A site made of short stretches of strand and exposed loops asks two things of a binder: to cover nonpolar side chains, and to find partners for the charges and backbone groups that lie among them. The target presenting this mixed surface is a YbbR-like domain-containing protein from Clostridia, and the binder is a nanobody (VHH). All structures and binding changes are computational predictions for each variant, not measurements.

Target sequence: MEKVMVSAPPGVHVVTPVVEPAEVLVSGPESILENVQSAHVEVDTGGAQENFVHILPVVGSGNSLDDKYQIMVSPSMAKVFIPVVMGGFEKRVPVEVVLTGAPAAGYEMKRVVVQPQEIRIFGYRDMLNSINHLSTYPVNISGKDRSFTTSAGIKIPASVDTETVAVNVFVDVKQK

Starting nanobody: EVQLVESGGGLVQAGGSLRLSCVASGITLINRGMAWYRQPPGNERDWVATIARSRTGYADSVKGRFTVSRDNAKNTLYLQMNSLEPEDTATYYCWDADTEIWGQGTLVTVSS

Folding the sequences together gives this model.
Amino acid sequence: MEKVMVSAPPGVHVVTPVVEPAEVLVSGPESILENVQSAHVEVDTGGAQENFVHILPVVGSGNSLDDKYQIMVSPSMAKVFIPVVMGGFEKRVPVEVVLTGAPAAGYEMKRVVVQPQEIRIFGYRDMLNSINHLSTYPVNISGKDRSFTTSAGIKIPASVDTETVAVNVFVDVKQK
Amino acid sequence: EVQLVESGGGLVQAGGSLRLSCVASGITLINRGMAWYRQPPGNERDWVATIARSRTGYADSVKGRFTVSRDNAKNTLYLQMNSLEPEDTATYYCWDADTEIWGQGTLVTVSS
Repeated sequence: MEKVMVSAPPGVHVVTPVVEPAEVLVSGPESILENVQSAHVEVDTGGAQENFVHILPVVGSGNSLDDKYQIMVSPSMAKVFIPVVMGGFEKRVPVEVVLTGAPAAGYEMKRVVVQPQEIRIFGYRDMLNSINHLSTYPVNISGKDRSFTTSAGIKIPASVDTETVAVNVFVDVKQK
Repeated sequence: EVQLVESGGGLVQAGGSLRLSCVASGITLINRGMAWYRQPPGNERDWVATIARSRTGYADSVKGRFTVSRDNAKNTLYLQMNSLEPEDTATYYCWDADTEIWGQGTLVTVSS
């Protein structure tokens, strides 16, 4: 597995890009694989005043890699998000799950798990310093009589961008 | 004063499509975190979709069928709903994350 690196033209102000997937499988002849140092996505933002969101090909790279015909990369495409209009700062904050409702009679909620537990936010330093967590949109547990997993959107202030806009939430519900 | 006004709801048969609109006044929608919620009859509001700058997210129950977008020139948020199912029956609300203001809602009824 190789980490996906992003390369951009000089002079572009870029925080650490968000890449999905973050790792890819590189396969091929052993003699050629010995020269593989990374996988990368070539990016040209073109000086855009908006965030960059594209699906781009992933290629292998290394000291002697001129022969891309012998290397397989899986997945061969990655989605790249680059917040190019932000002030160049990033911060990792926890995600707080907001619940509404109550489980079915005779049942209780044991715990809530969110994945990812933290996400990166992007923006100007003063704005990031004022944000210590982000909250989900409420997850409704009314009438639940068993554990479940769901997606939940994140409430995102206009002043920042985020690594992702939704999270996965597991709610553990058991009989009392 | 910030106002959000939804429209485009109605009665539609299963498998049909509708496009909902949310027109904003008192704020400019460009780059704002906005969401669609729905409230099925007799239930609480459930998150449906989010748009934040250039990124979008969807509840599992609507992925691949619903698309959120915005038109900055018209200051309008959209929800395109395709392949509608009876369980999509609900009042749909738009919501602004910064002001936490709801619209009045627009009713969508999907018949079998």

Residues are numbered sequentially along each chain, not by an antibody scheme, and every replacement is in the binder. At the start, binder Ala35, Tyr37, Trp47, Thr50 and Trp95 surround target Tyr137. Binder Ala52, Arg53 and Asp98 meet the target loop running from Ile156 to Asp161. This design is the current lead until a variant improves on it.

Trial 1 makes p.Ala35Trp in CDR1, where the alanine rests against target Tyr137. The replacement is predicted to destabilize the complex and is dropped. No reliable binding geometry emerges, possibly because an indole cannot fit where a methyl group sits among the residues enclosing the tyrosine.

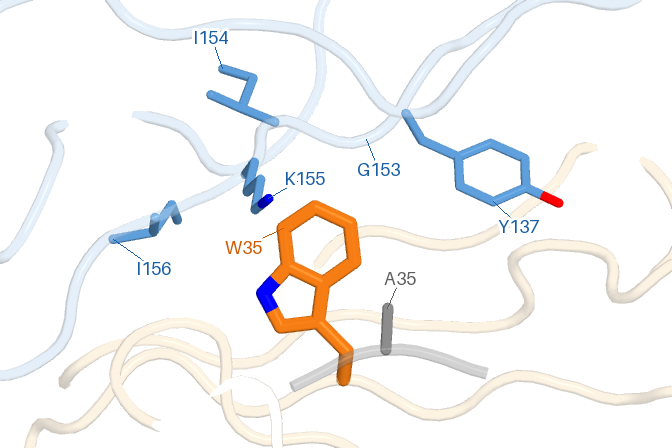
The p.Ala35Trp replacement, with the old side chain gray, the new one orange, and target residues including Tyr137 and Ile156 blue. Here and below, any dashes link polar atoms that lie close in one sampled model; the text follows the consensus of the predictions, so the two can differ.

Trial 2 combines p.Arg53Leu and p.Tyr58Lys in CDR2 with p.Ala97Val in CDR3. The arginine lies against target Met86, forms a salt bridge with Asp161 and hydrogen-bonds to the Ala158 backbone. The tyrosine only grazes target Ser151, as the alanine does Tyr137 and Ile156. Predicted binding is greatly improved, and this variant becomes the current lead.

Binder Leu53 still meets target Met86 and Asp161, without the polar bonds, and binder Lys58 remains marginal. The new valine fits against target Lys155 and Ile156. Elsewhere, binder Asn31 gains a backbone hydrogen bond with target Ser159, and binder Thr50 bonds to target Tyr137 and touches Val165, while binder Arg55 and Asp60 lose hydrogen bonds. The valine's added nonpolar contact is a plausible contributor, but this trial cannot apportion the gain.

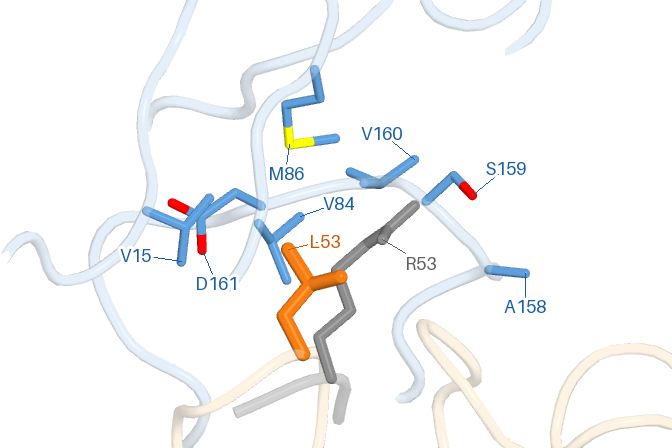
The p.Arg53Leu replacement beside target Met86, Ala158 and Asp161.

Trial 3 introduces p.Asp98Asn in CDR3, whose aspartate hydrogen-bonds to the backbone of target Ala158. The variant is expected to be a much weaker binder and is set aside. It cannot be placed on the target with confidence. Because asparagine is nearly the same size, the result suggests a need for the carboxylate, a stronger acceptor for a backbone NH.

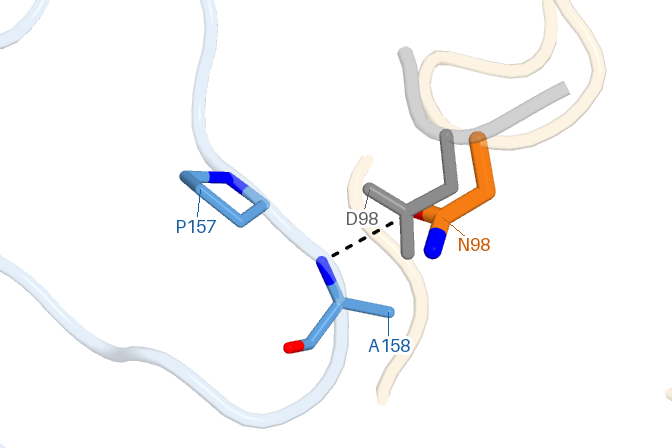
The p.Asp98Asn replacement beside target Pro157 and Ala158.

Trial 4 joins p.Gly33Ala in CDR1 with p.Leu53Thr and p.Ser54Ile in CDR2. The glycine lightly contacts target Ile156 and Ala158, the leucine meets Met86 and Asp161, and the serine hydrogen-bonds to Thr16. The modelled interaction gets much weaker, so the current lead stands. The new contacts are uncertain. Crowding at the former glycine, reduced reach at position 53 or loss of the serine hydroxyl could each contribute.

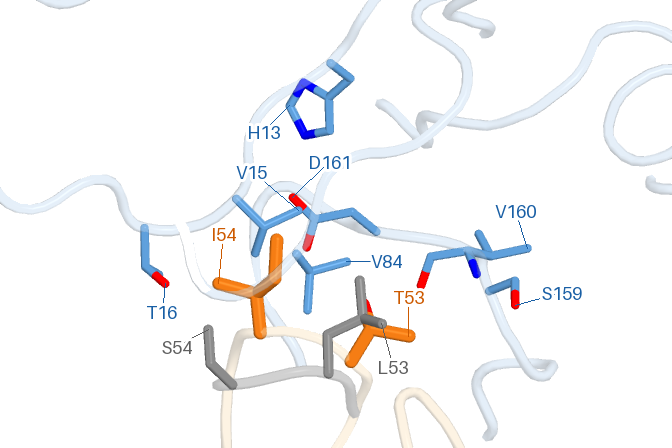
The p.Leu53Thr and p.Ser54Ile replacements overlaid on the earlier pose, near target Val15, Thr16 and Asp161.

Trial 5 tests p.Leu53Val, p.Lys58Leu and p.Asp98Ile. The original side chains respectively lie against target Met86 and Asp161, brush Ser151, and bond to the Ala158 backbone. The combination is expected to reduce affinity sharply and is discarded. No dependable pose results. Isoleucine cannot supply the aspartate's hydrogen bond, which fits trial 3, although the other replacements may also matter.

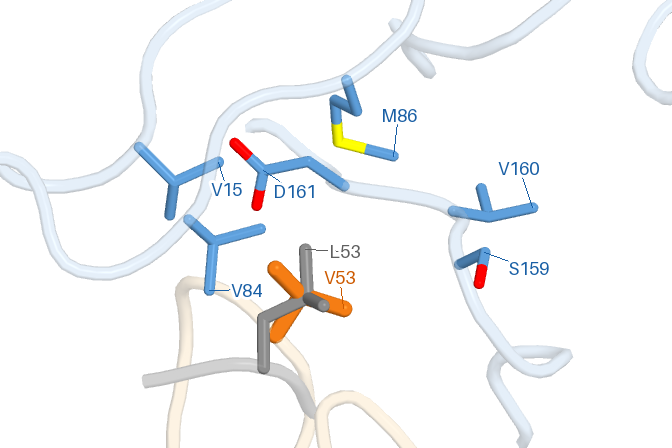
The p.Leu53Val replacement overlaid on the earlier pose, near target Val84, Met86 and Asp161.

Trial 6 places p.Thr56Gln in CDR2, at a threonine that just reaches target Val165. Predicted binding is essentially unchanged, and threonine is retained. Glutamine makes the same glancing contact, suggesting that its longer polar side chain finds no useful partner.

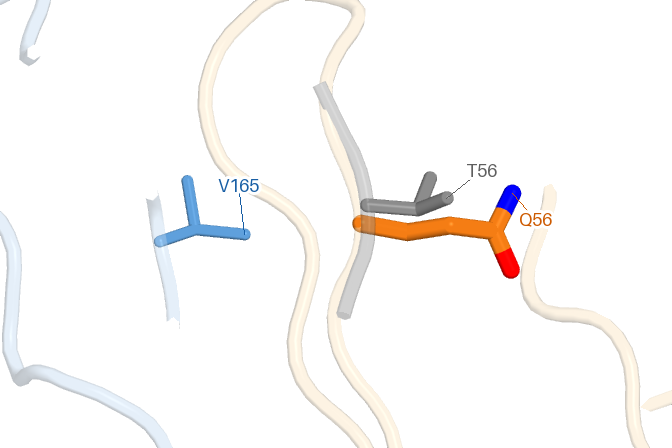
The p.Thr56Gln replacement beside target Val165.

Trial 7 makes p.Met34Trp in CDR1, where methionine has little contact with target Tyr137. This is predicted to destabilize the complex severely and is not kept. The variant has no trustworthy pose, and so slight an original contact does not explain the loss. This position usually points into the nanobody core, so tryptophan may disturb the fold that supports the binding loops.

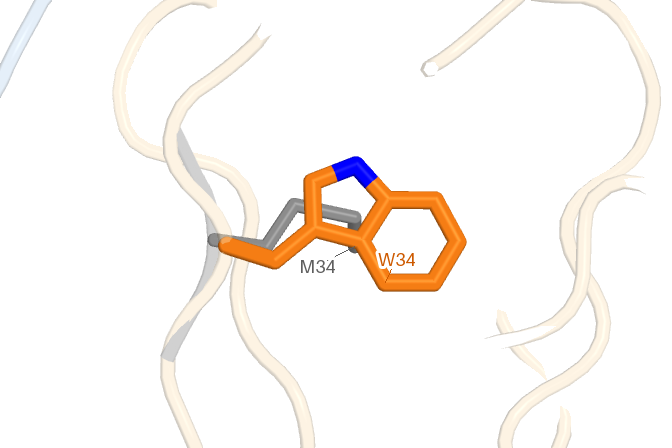
The p.Met34Trp replacement overlaid on the earlier pose, with no target residue near enough to draw.

Trial 8 examines p.Ile30Tyr, at a CDR1 isoleucine that skims target Glu50. Expected affinity stays about the same, and the current lead is kept. The tyrosine settles against target Asn51, binder Asn31 adds a hydrogen bond to target Ser159, and binder Ser54 leans on target Thr16. These additions may be too peripheral to repay the cost of displacing water.

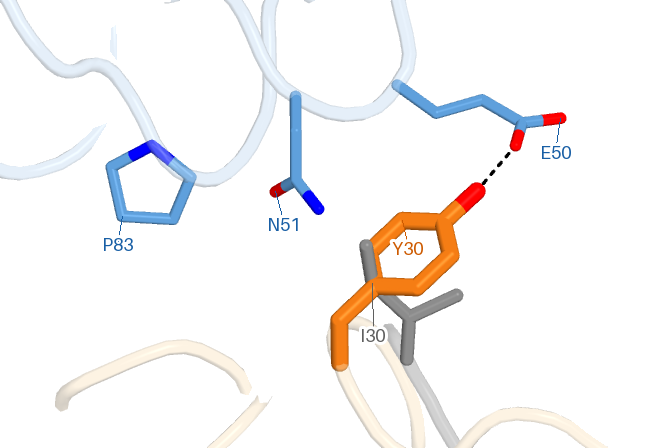
The p.Ile30Tyr replacement with target Glu50, Asn51 and Pro83.

Trial 9 applies p.Asp98Tyr to the aspartate that bonds to the target's Ala158 backbone. Predicted binding is greatly reduced, and aspartate stays. The variant's placement is unresolved. Both a small amide and a large phenol fare poorly here, which points to loss of the carboxylate more than to size alone.

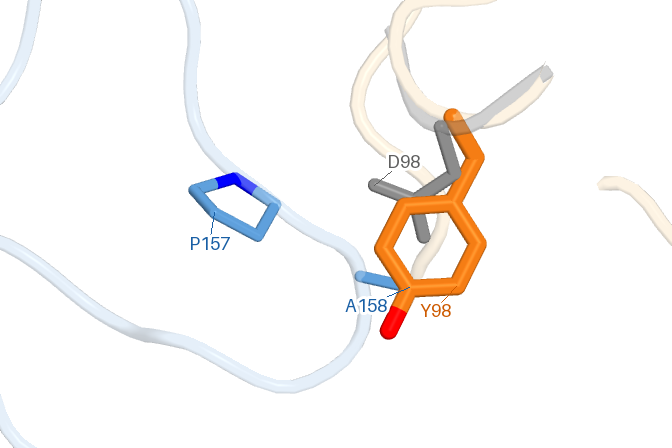
The p.Asp98Tyr replacement overlaid on the earlier pose, beside target Pro157 and Ala158.

Trial 10 introduces p.Thr56Val at the threonine bordering target Val165. The modelled interaction is about as strong as before, and the replacement is not adopted. Valine also makes only slight contact with that residue. Together with trial 6, this suggests an edge position that is fairly indifferent to polarity.

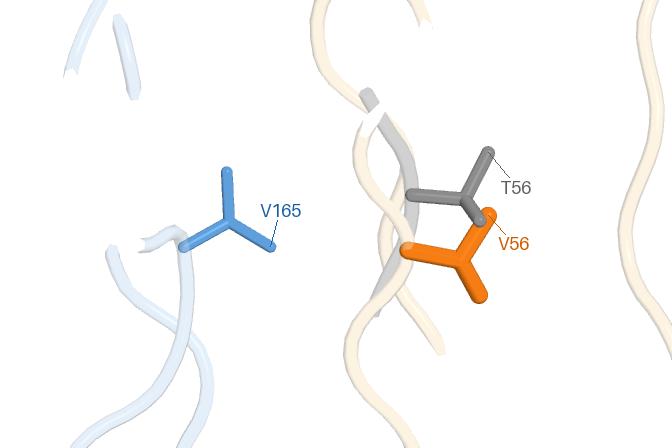
The p.Thr56Val replacement beside target Val165.

Trial 11 makes p.Asn31His in CDR1, where the binder's backbone hydrogen-bonds to that of target Ser159. Predicted binding is effectively unchanged, so asparagine remains. Histidine preserves the bond, presumably because it requires no particular side-chain group. Binder Ser54 and Arg55 pick up contacts with target Pro83 and Thr16, respectively, to no evident benefit.

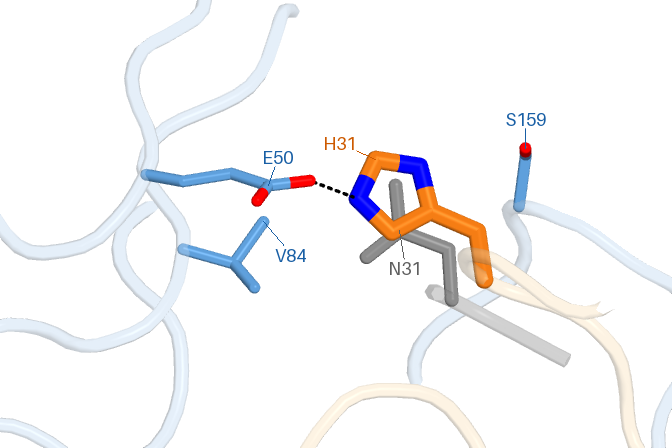
The p.Asn31His replacement with target Glu50, Val84 and Ser159.

Trial 12 applies p.Leu53Arg, returning the starting residue to a position where leucine rests on target Met86 and Asp161. The replacement is expected to enhance affinity, and the variant becomes the current lead. Arginine forms a salt bridge with target Asp161 and hydrogen-bonds to the backbones of Ala158 and Val160, although binder Asn31 loses its backbone bond to target Ser159. A guanidinium probably suits this cluster of oxygen atoms better than a hydrocarbon does. By inference, the gain in trial 2 comes from binder Lys58, Val97 or both, in spite of the leucine.

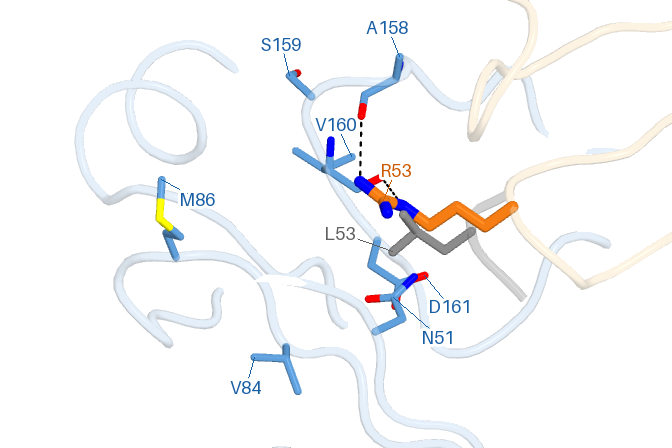
The p.Leu53Arg replacement with target Met86, Ala158, Val160 and Asp161.

Trial 13 combines p.Ala35Phe, p.Arg53Trp and, in CDR3, p.Trp95Val. The alanine touches target Tyr137, the arginine bonds to Ala158, Val160 and Asp161, and the original tryptophan spans Tyr137 and Lys155. The variant is expected to be a far weaker binder and is dropped. No well-defined complex is obtained. Crowding at position 35, lost polar bonds at 53 and a cavity at 95 are all possible causes that this trial cannot separate.

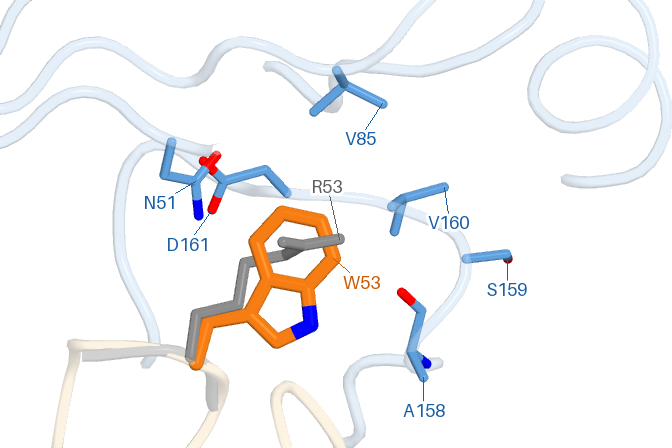
The p.Arg53Trp replacement overlaid on the earlier pose, near target Ala158, Val160 and Asp161.

Trial 14 tests p.Trp95Phe alone, at the indole lying against target Tyr137 and Lys155. The modelled interaction gets weaker, and tryptophan is retained. Phenylalanine keeps the contact with target Tyr137 but not with Lys155, while binder Val97 trades target Ile156 for Tyr137. The smaller ring seems unable to cover the whole patch, so aromatic character alone is probably insufficient.

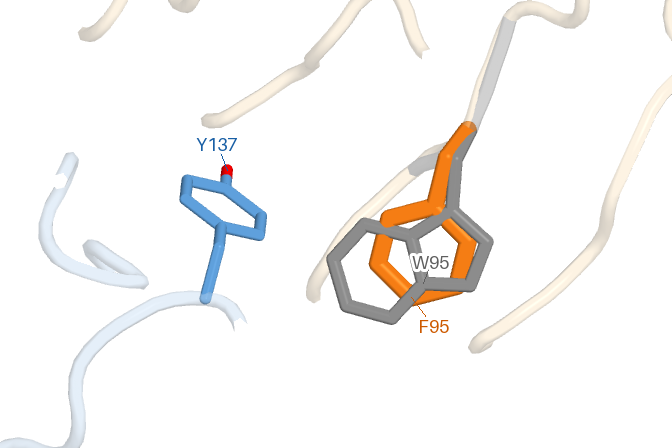
The p.Trp95Phe replacement beside target Tyr137, with the earlier binder overlaid on the new pose.

Trial 15 makes p.Val97Tyr, where valine nestles against target Lys155 and Ile156. This is expected to reduce affinity greatly, and valine stays. The binding geometry becomes uncertain. Since alanine and valine are both accommodated, the likely difficulty is that a phenol ring exceeds the available space.

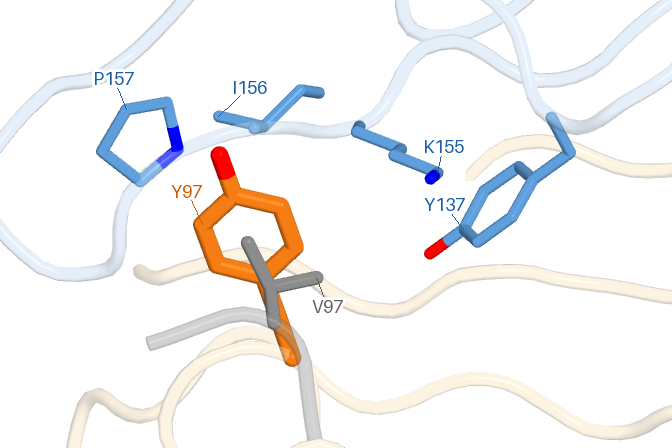
The p.Val97Tyr replacement with target Tyr137, Lys155, Ile156 and Pro157.

Trial 16 introduces p.Ala52His in CDR2, where alanine contacts target Ile156. The replacement is predicted to stabilize the complex and is carried forward. Histidine keeps that contact and adds hydrogen bonds to the backbones of target Pro157 and Val160. Its imidazole apparently serves both chemistries of the loop, offering a flat surface to the isoleucine and nitrogen atoms to the main chain.

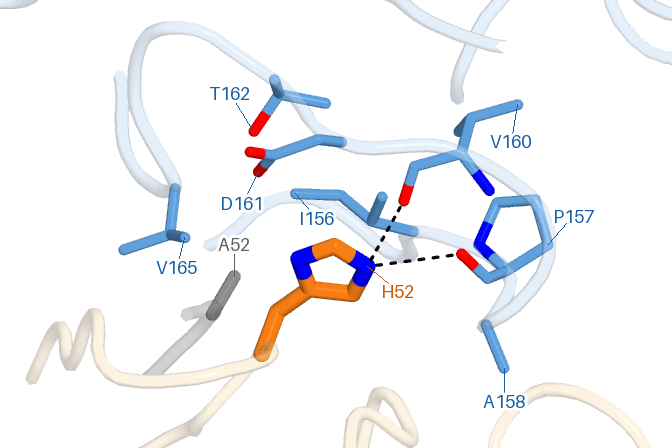
The p.Ala52His replacement with target Ile156, Pro157 and Val160.

The trial 16 variant is the best design overall. It differs from the start by p.Ala52His, p.Tyr58Lys and p.Ala97Val, has a confidently modelled interface, and is expected to be a much stronger binder. In this model, binder Arg53 lies against target Met86 and Asp161 without the polar bonds seen in trial 12, so those particular bonds are less certain.

Final nanobody: EVQLVESGGGLVQAGGSLRLSCVASGITLINRGMAWYRQPPGNERDWVATIHRSRTGKADSVKGRFTVSRDNAKNTLYLQMNSLEPEDTATYYCWDVDTEIWGQGTLVTVSS

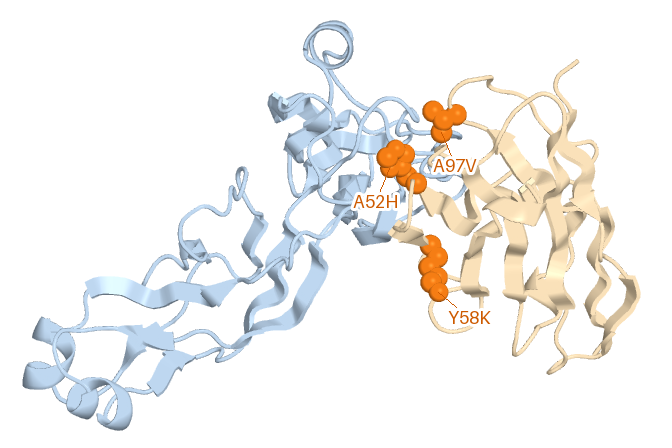
The whole final complex, with the target pale blue, the binder pale orange, and side chains that differ from the start as orange spheres.

The predictions favor a binder that encloses target Tyr137 while pairing with the backbone of the nearby loop. Around the tyrosine, this means a small residue at binder position 35 and the full tryptophan ring at 95, accompanied by Tyr37, Trp47 and Thr50, which are untested by replacement. Along the loop, they favor histidine at binder position 52, arginine over leucine at 53 opposite target Asp161, and aspartate at 98 for the target's Ala158 backbone. A compact nonpolar residue at binder position 97 appears to suit target Lys155 and Ile156. The replacements tried at binder positions 30, 31 and 56 make little predicted difference. The changes to avoid, on these predictions, are large aromatics at 34, 35 or 97, a smaller side chain at 95, and removal of the carboxylate at 98.